Scientist: The target is the exodeoxyribonuclease 7 small subunit from Rhizobium rhizogenes: MSESAKLDVSDYSFEKAVAELESIVARLERGDVALDESIAIYERGEALKKHCETLLSAAENRIEKIRLDRAGKPQGTEPLDGQ

The starting design is a 94-residue minibinder: SLAAISRALARLAKLFFRILRAAARQIKNETKDDDVKEEAADTESETQDAIDDIEGDDDDGEDEETYKRLFSKNRRYRRLIALAHRRLLRLAAQ

The predicted pose of the binder on its target:
């Protein structure tokens, strides 16, 4: 129960997930993390990675939908619709 | 923009490559098996090459050609991450 809560990042924004991943990277690169602690850190990193991949997949699907709509009615050489 | 999203994806990929590089380095330094050490060193080098490729891309364009190029690179990075991760899990079990 509490271990599942530690791995539940489903309500994280992309920015928050990336910031925590950066912190994880810094800790691992210092090389002062014991193996047991490294395992826990990798598990959280994997949860954050999985969440980011979900957000990326959603963005890719939205892009594909927009491209299909525009491919039916070409308007010239304009950039893809983005923010 | 789509190019900006692609650059954010590349930065995310770089973070994953750094994690994998650290794991490869740890396995390489801690193992007593010469074959495992060599495979871990190869993985460290491969992740480093990917990091260098991401860091060396200074294209700040916003057009469709730039987006397609970045999209293609990001697909390659996702594949390399998956392969490196699988290899390191196998090596860690040995």
């Amino acid at each position: 129960m509490s271990e599942s809560a530690k791995l539940d990042v489903s309500d994280y924004s992309f920015e928050k997930a990336v910031a925590e991943l950066e912190s994880i990277v810094a800790r691992l690169e210092r090389g002062d993390v014991a193996l047991d602690e490294s395992i826990a850190i990798y598990e959280r990193g994997e949860a954050l990675k999985k969440h980011c991949e979900t957000l990326l997949s959603a963005a890719e699907n939205r892009i594909e939908k927009i491209r299909l709509d525009r491919a039916g009615k070409p308007q010239g050489t304009e950039p893809l619709d983005g923010q | 923009s789509l190019a900006a999203i692609s650059r954010a994806l590349a930065r995310l990929a770089k973070l994953f490559f750094r994690i994998l590089r650290a794991a490869a380095r740890q396995i390489k330094n801690e193992t007593k098996d010469d074959d495992v050490k060599e495979e871990a060193a190869d993985t460290e080098s491969e992740t480093q090459d990917a990091i260098d490729d991401i860091e060396g891309d200074d294209d700040d364009g916003e057009d469709e050609e730039t987006y397609k190029r970045l999209f293609s690179k990001n697909r390659r990075y996702r594949r390399l991450i998956a392969l490196a991760h699988r290899r390191l899990l196998r090596l860690a079990a040995q």

How does it sit?

Colleague: All the structures and binding outcomes here are computed rather than measured. The binder lays its first helix along the target's helices. Binder L2, L9 and L12 meet a stretch including target I63, L56 and C52, while binder L15, F16, I19, A22 and A23 cover the area around target L21, V25, L28 and Y42. Binder R18 and R21 form salt bridges with target E29.

Scientist: What happens with R to Y at both binder positions 18 and 78?

Colleague: Computed binding goes down sharply. R18 lay against target V25 and paired with E29, while R78, in the third helix, had no stable contact. The candidate cannot be placed reliably on the target, so neither tyrosine can be singled out.

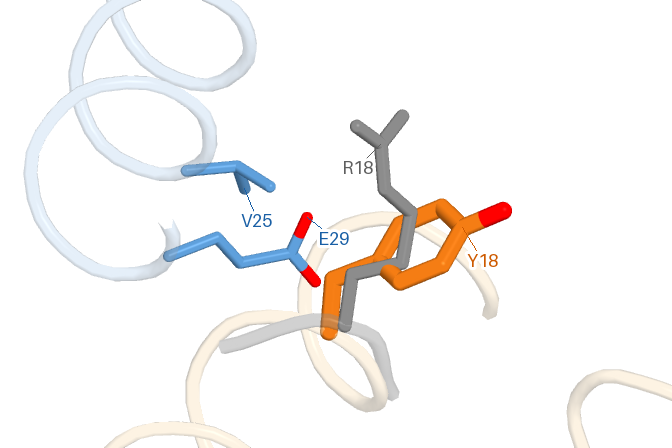
Binder R to Y at position 18 near target V25 and E29, with the old side chain gray, the new one orange and target residues blue. Only one of the repeated predictions is pictured each time, with dashes for its possible hydrogen bonds; some don't hold up in repeat predictions, and the text doesn't count them.

Scientist: And L to R at position 2, with A to T at 22?

Colleague: That candidate is less likely to bind, by the model. Position 2 still touches target I63, and position 22 target L28. More polar side chains may suit these hydrophobic partners less well, though either mutation could be responsible.

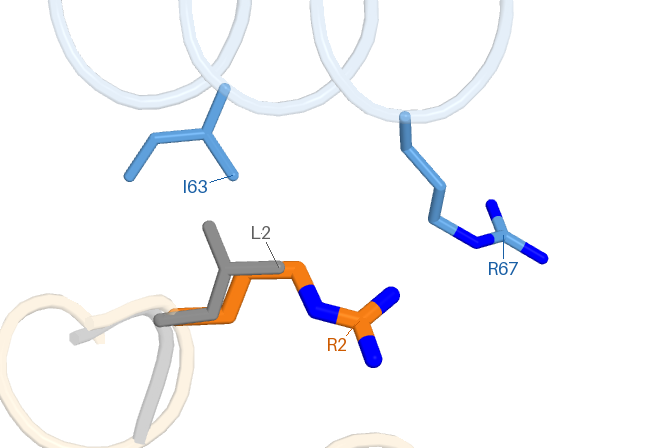
Binder L to R at position 2 near target I63 and R67, with the old binder laid onto the new pose.

Scientist: What about L to I at position 15 and R to K at 18?

Colleague: The pair is predicted to be tolerated, without improving on the template, our best design so far. Isoleucine keeps target V25 and trades E22 for L21. Lysine also touches V25 but lacks the bridge to target E29, suggesting that this bridge is dispensable.

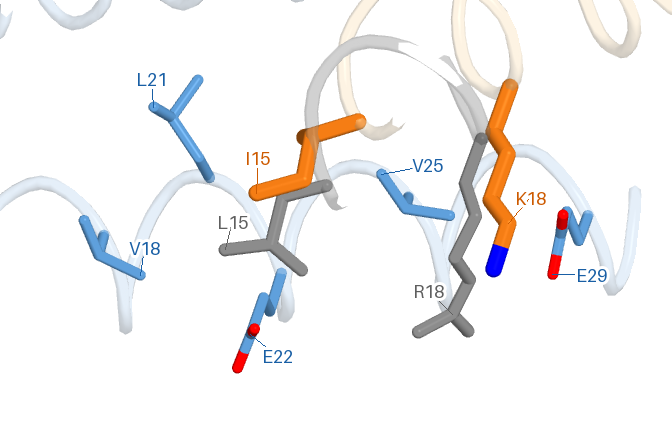
Binder L to I at position 15 and R to K at 18, with target L21, E22, V25 and E29.

Scientist: How does F to M at position 16 fare?

Colleague: It is predicted to stabilize the complex. Phenylalanine touched target L21 and K49; methionine lies along Y42, G45, E46 and K49. Its flexible chain may follow this surface better than a rigid ring. Binder I19 and I27 also pick up target I24 and L35, respectively. This becomes the template.

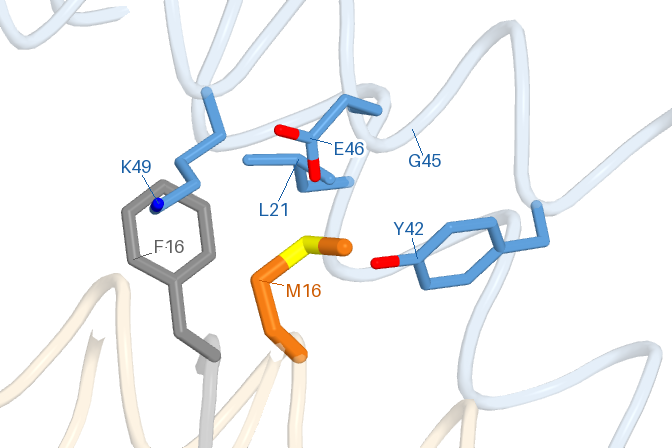
Binder F to M at position 16, with target L21, Y42, G45, E46 and K49.

Scientist: Then S to M at position 6, with I to G at 19?

Colleague: Computed binding goes up, and both mutations are carried forward. Serine had no lasting contact, and methionine just grazes target E60. Isoleucine rested against target I24, V25, L28 and Y42, whereas glycine only skims the last three. Meanwhile binder M16 reaches target L21, and binder H85 hydrogen-bonds to target E46. Less bulk at 19 may let the helices settle differently, but neither mutation is tested alone.

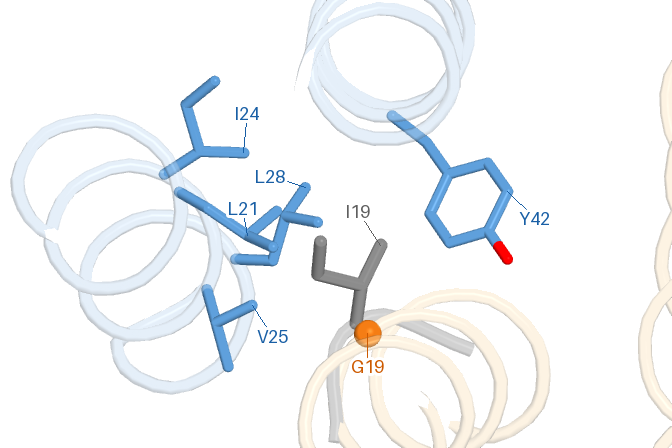
Binder I to G at position 19, with target I24, V25, L28 and Y42.

Scientist: What follows from A to R at position 22 and R to H at 78?

Colleague: They are predicted to be severely damaging. In the template, A22 sits against target L28 and E29, and R78 now bridges to target E53, though near the like charge of K49. No dependable binding arrangement emerges for the candidate. Crowding at 22 or lost charge at 78 are possible causes.

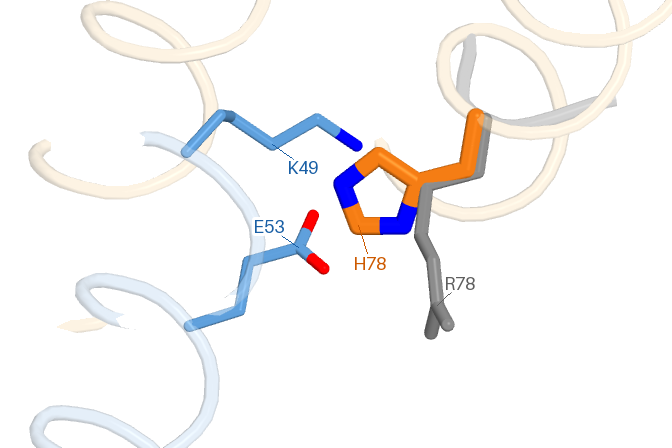
Binder R to H at position 78 near target K49 and E53, with the variant laid onto the earlier design's pose.

Scientist: And E to H at position 30?

Colleague: Computed binding goes down. Glutamate only brushed target L35, and histidine has no persistent partner. So small a contact change does not explain the loss.

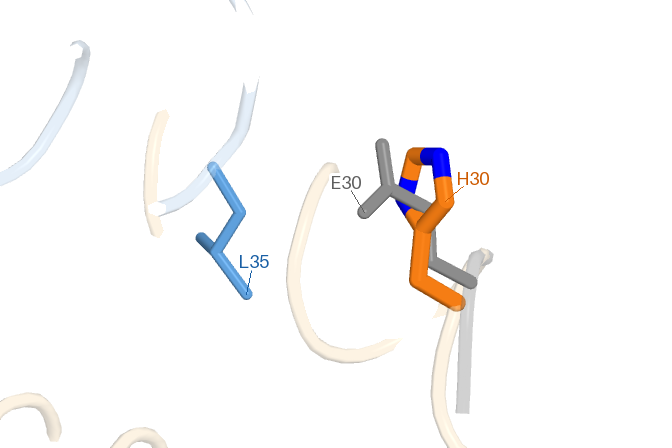
Binder E to H at position 30, with target L35.

Scientist: What of A to W at position 8, plus L to K at 15?

Colleague: The model makes this candidate far less likely to bind, and cannot position it with confidence. A8 rested on target L56, and L15 on target L21, E22 and V25. Tryptophan may be too large, or lysine may bring charge into a mostly hydrophobic patch.

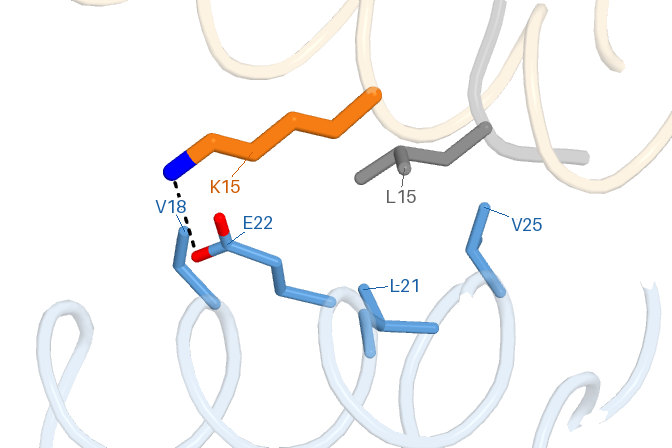
Binder L to K at position 15, with target V18, L21, E22 and V25.

Scientist: How about A to I at position 23 and H to R at 85?

Colleague: Together they are predicted to be advantageous, and both enter the template. A23 had no steady partner in the previous template, while isoleucine reaches target S38 and Y42. H85 touched target Y42 and hydrogen-bonded to E46; arginine lies against E46 and forms a salt bridge with it. Binder L89 also replaces A92 against target I39. Added packing and charge pairing may both contribute.

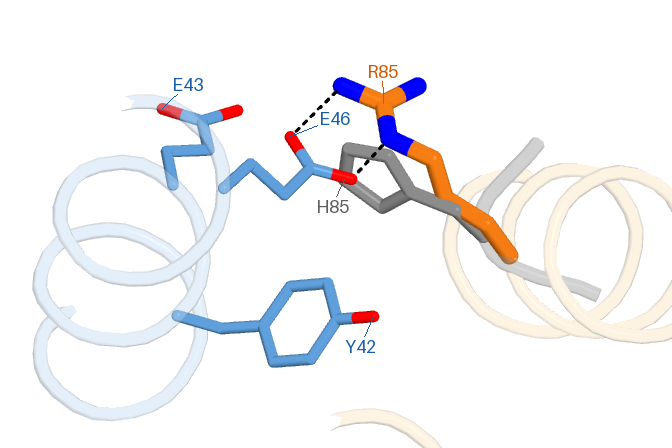
Binder H to R at position 85, with target Y42, E43 and E46.

Scientist: Next, M to Q at position 6 and G to A at 56?

Colleague: Computed binding holds about level, so the template stays. Glutamine turns a faint touch on target E60 into a hydrogen bond, which may gain little over bonding to water. Binder position 56, in the second helix, has no regular target contact either way.

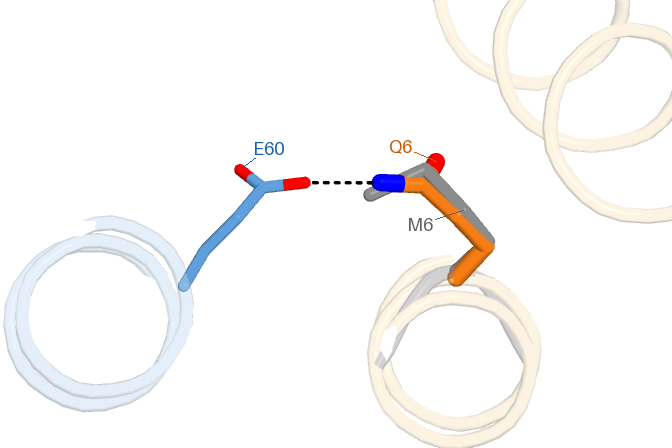
Binder M to Q at position 6, with target E60.

Scientist: What does L to F at position 89 do?

Colleague: It is predicted to be tolerated, but is not kept. Leucine touched target I39, and the ring adds Y42 and E43. Binder I23 and A92 also gain contact with target I39, yet the wider contact brings no clear predicted benefit.

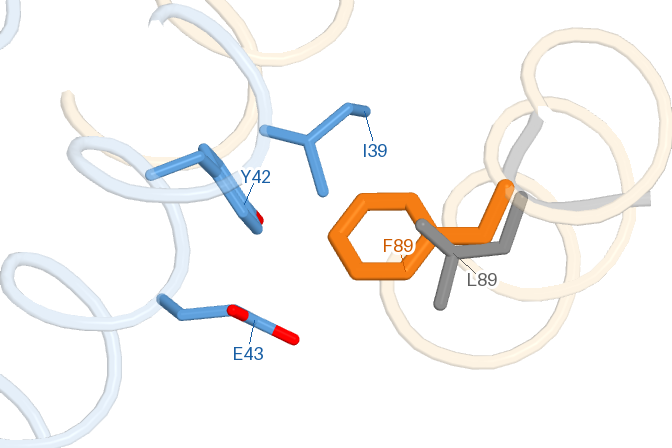
Binder L to F at position 89, with target I39, Y42 and E43.

Scientist: And L to D at position 12, with L to F at 15?

Colleague: These are predicted to destabilize the complex greatly. L12 touched target C52, and aspartate sits against both C52 and L21. Phenylalanine retains leucine's target partners, L21, E22 and V25. Burying a carboxylate among nonpolar side chains is a plausible cost, although the larger ring may also matter.

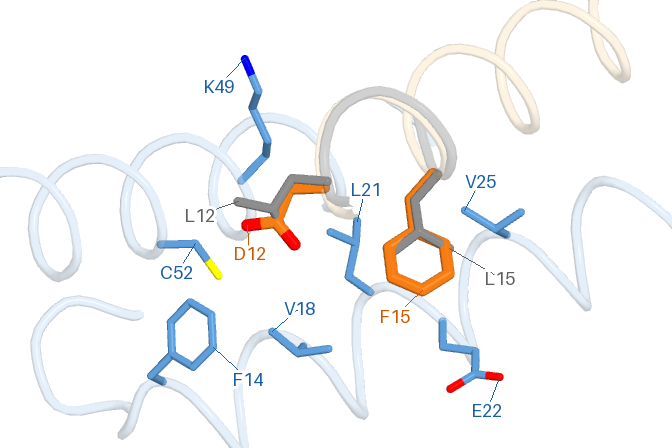
Binder L to D at position 12 and L to F at 15, with target L21, E22, V25 and C52.

Scientist: What about L to Y at position 20 and R to M at 78?

Colleague: Computed binding drops steeply. Tyrosine keeps leucine's contact with target Y42 and adds a hydrogen bond to E46. Methionine removes the positive charge near target K49 and only grazes K49 and E53. Those changes look harmless, but binder L15 loses target V25, and binder I23 trades target S38 for L28, so the first helix may sit less well.

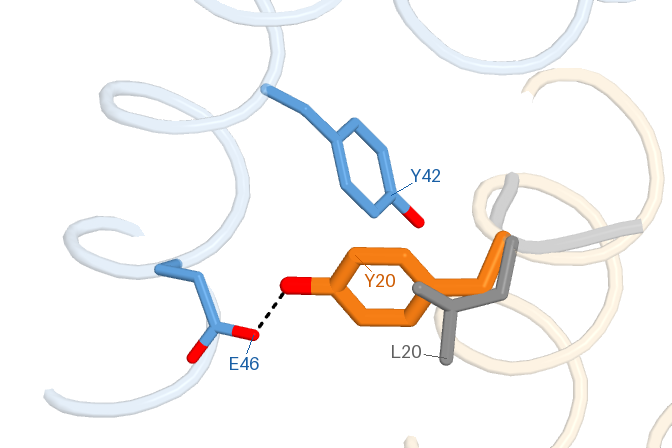
Binder L to Y at position 20, with target Y42 and E46.

Scientist: How do L to A at position 2 and E to L at 30 fare?

Colleague: The candidate is about as likely to bind, by the model, and the template stands. Alanine gives up leucine's contacts with target E60 and I63, while L30 rests on target L35, which glutamate hardly reached. The effects may cancel, or both may be small.

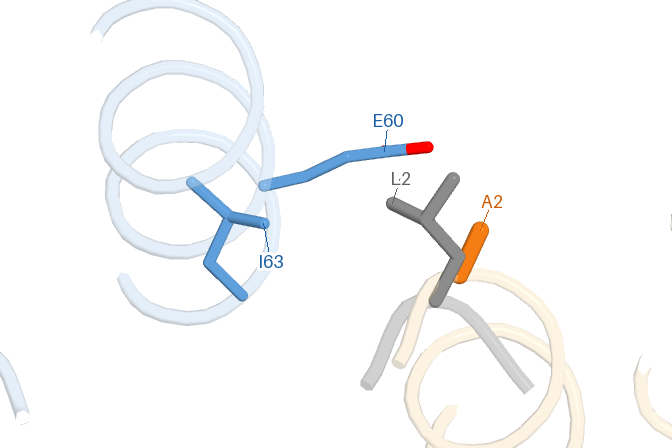
Binder L to A at position 2, with target E60 and I63.

Scientist: And G to A at position 19, with R to K at 75?

Colleague: They are predicted to be tolerated, leaving the template unchanged. Alanine rests on target Y42, where glycine skimmed V25, L28 and Y42, so a methyl group seems to fit. Neither side chain at 75 engages the target consistently.

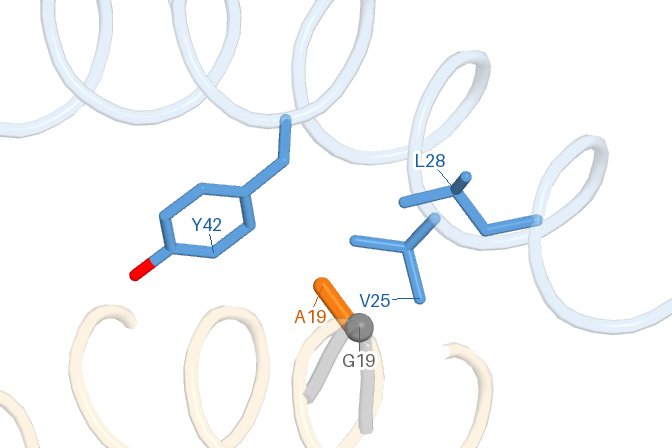
Binder G to A at position 19, with target V25, L28 and Y42.

Scientist: What comes of R to S at position 18 and I to T at 81?

Colleague: Computed binding is essentially unchanged, and neither is adopted. Serine loses the salt bridge to target E29 and only brushes V25 and E29. Threonine loses isoleucine's light touch on target Y42. Again, the bridge from 18 appears optional.

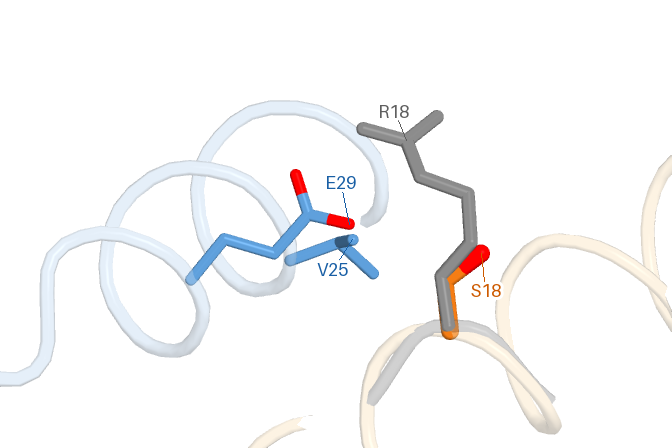
Binder R to S at position 18, with target V25 and E29.

Scientist: Which design ranks highest overall?

Colleague: The one carrying S to M at position 6, F to M at 16, I to G at 19, A to I at 23 and H to R at 85. By the model, it is far more likely to bind than the start, and its interface is confidently predicted.

Its sequence is: SLAAIMRALARLAKLMFRGLRAIARQIKNETKDDDVKEEAADTESETQDAIDDIEGDDDDGEDEETYKRLFSKNRRYRRLIALARRRLLRLAAQ

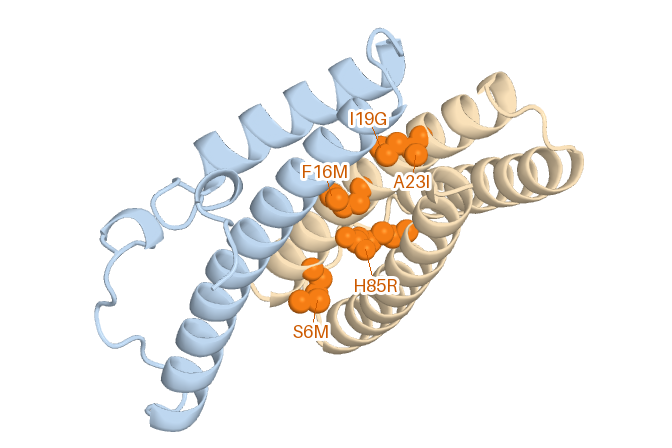
The final complex, with the target pale blue, the binder pale orange and side chains that differ from the start as orange spheres.

Scientist: So what does this target want from a binder?

Colleague: The predictions favor a largely hydrophobic face on the first helix. Binder I5, A8 and L9 cover target L56, binder L12 meets target C52, and an aliphatic residue at 15 covers target L21 and V25. Around target Y42, they favor flexible methionine at 16, the only gain isolated, alongside a small residue at 19, leucine at 20 and isoleucine at 23.

Polar contacts border that face: binder R11, R21 and R85 pair with target E22, E29 and E46, respectively, and binder Q26 and Y67 hydrogen-bond to target S38 and E60.

The predictions argue against histidine at 30 and, from paired mutations only, against charge at 2, 12 or 15 and larger residues at 8, 20 or 22. They also favor keeping binder R78, since every candidate replacing it fares far worse, though always alongside another mutation.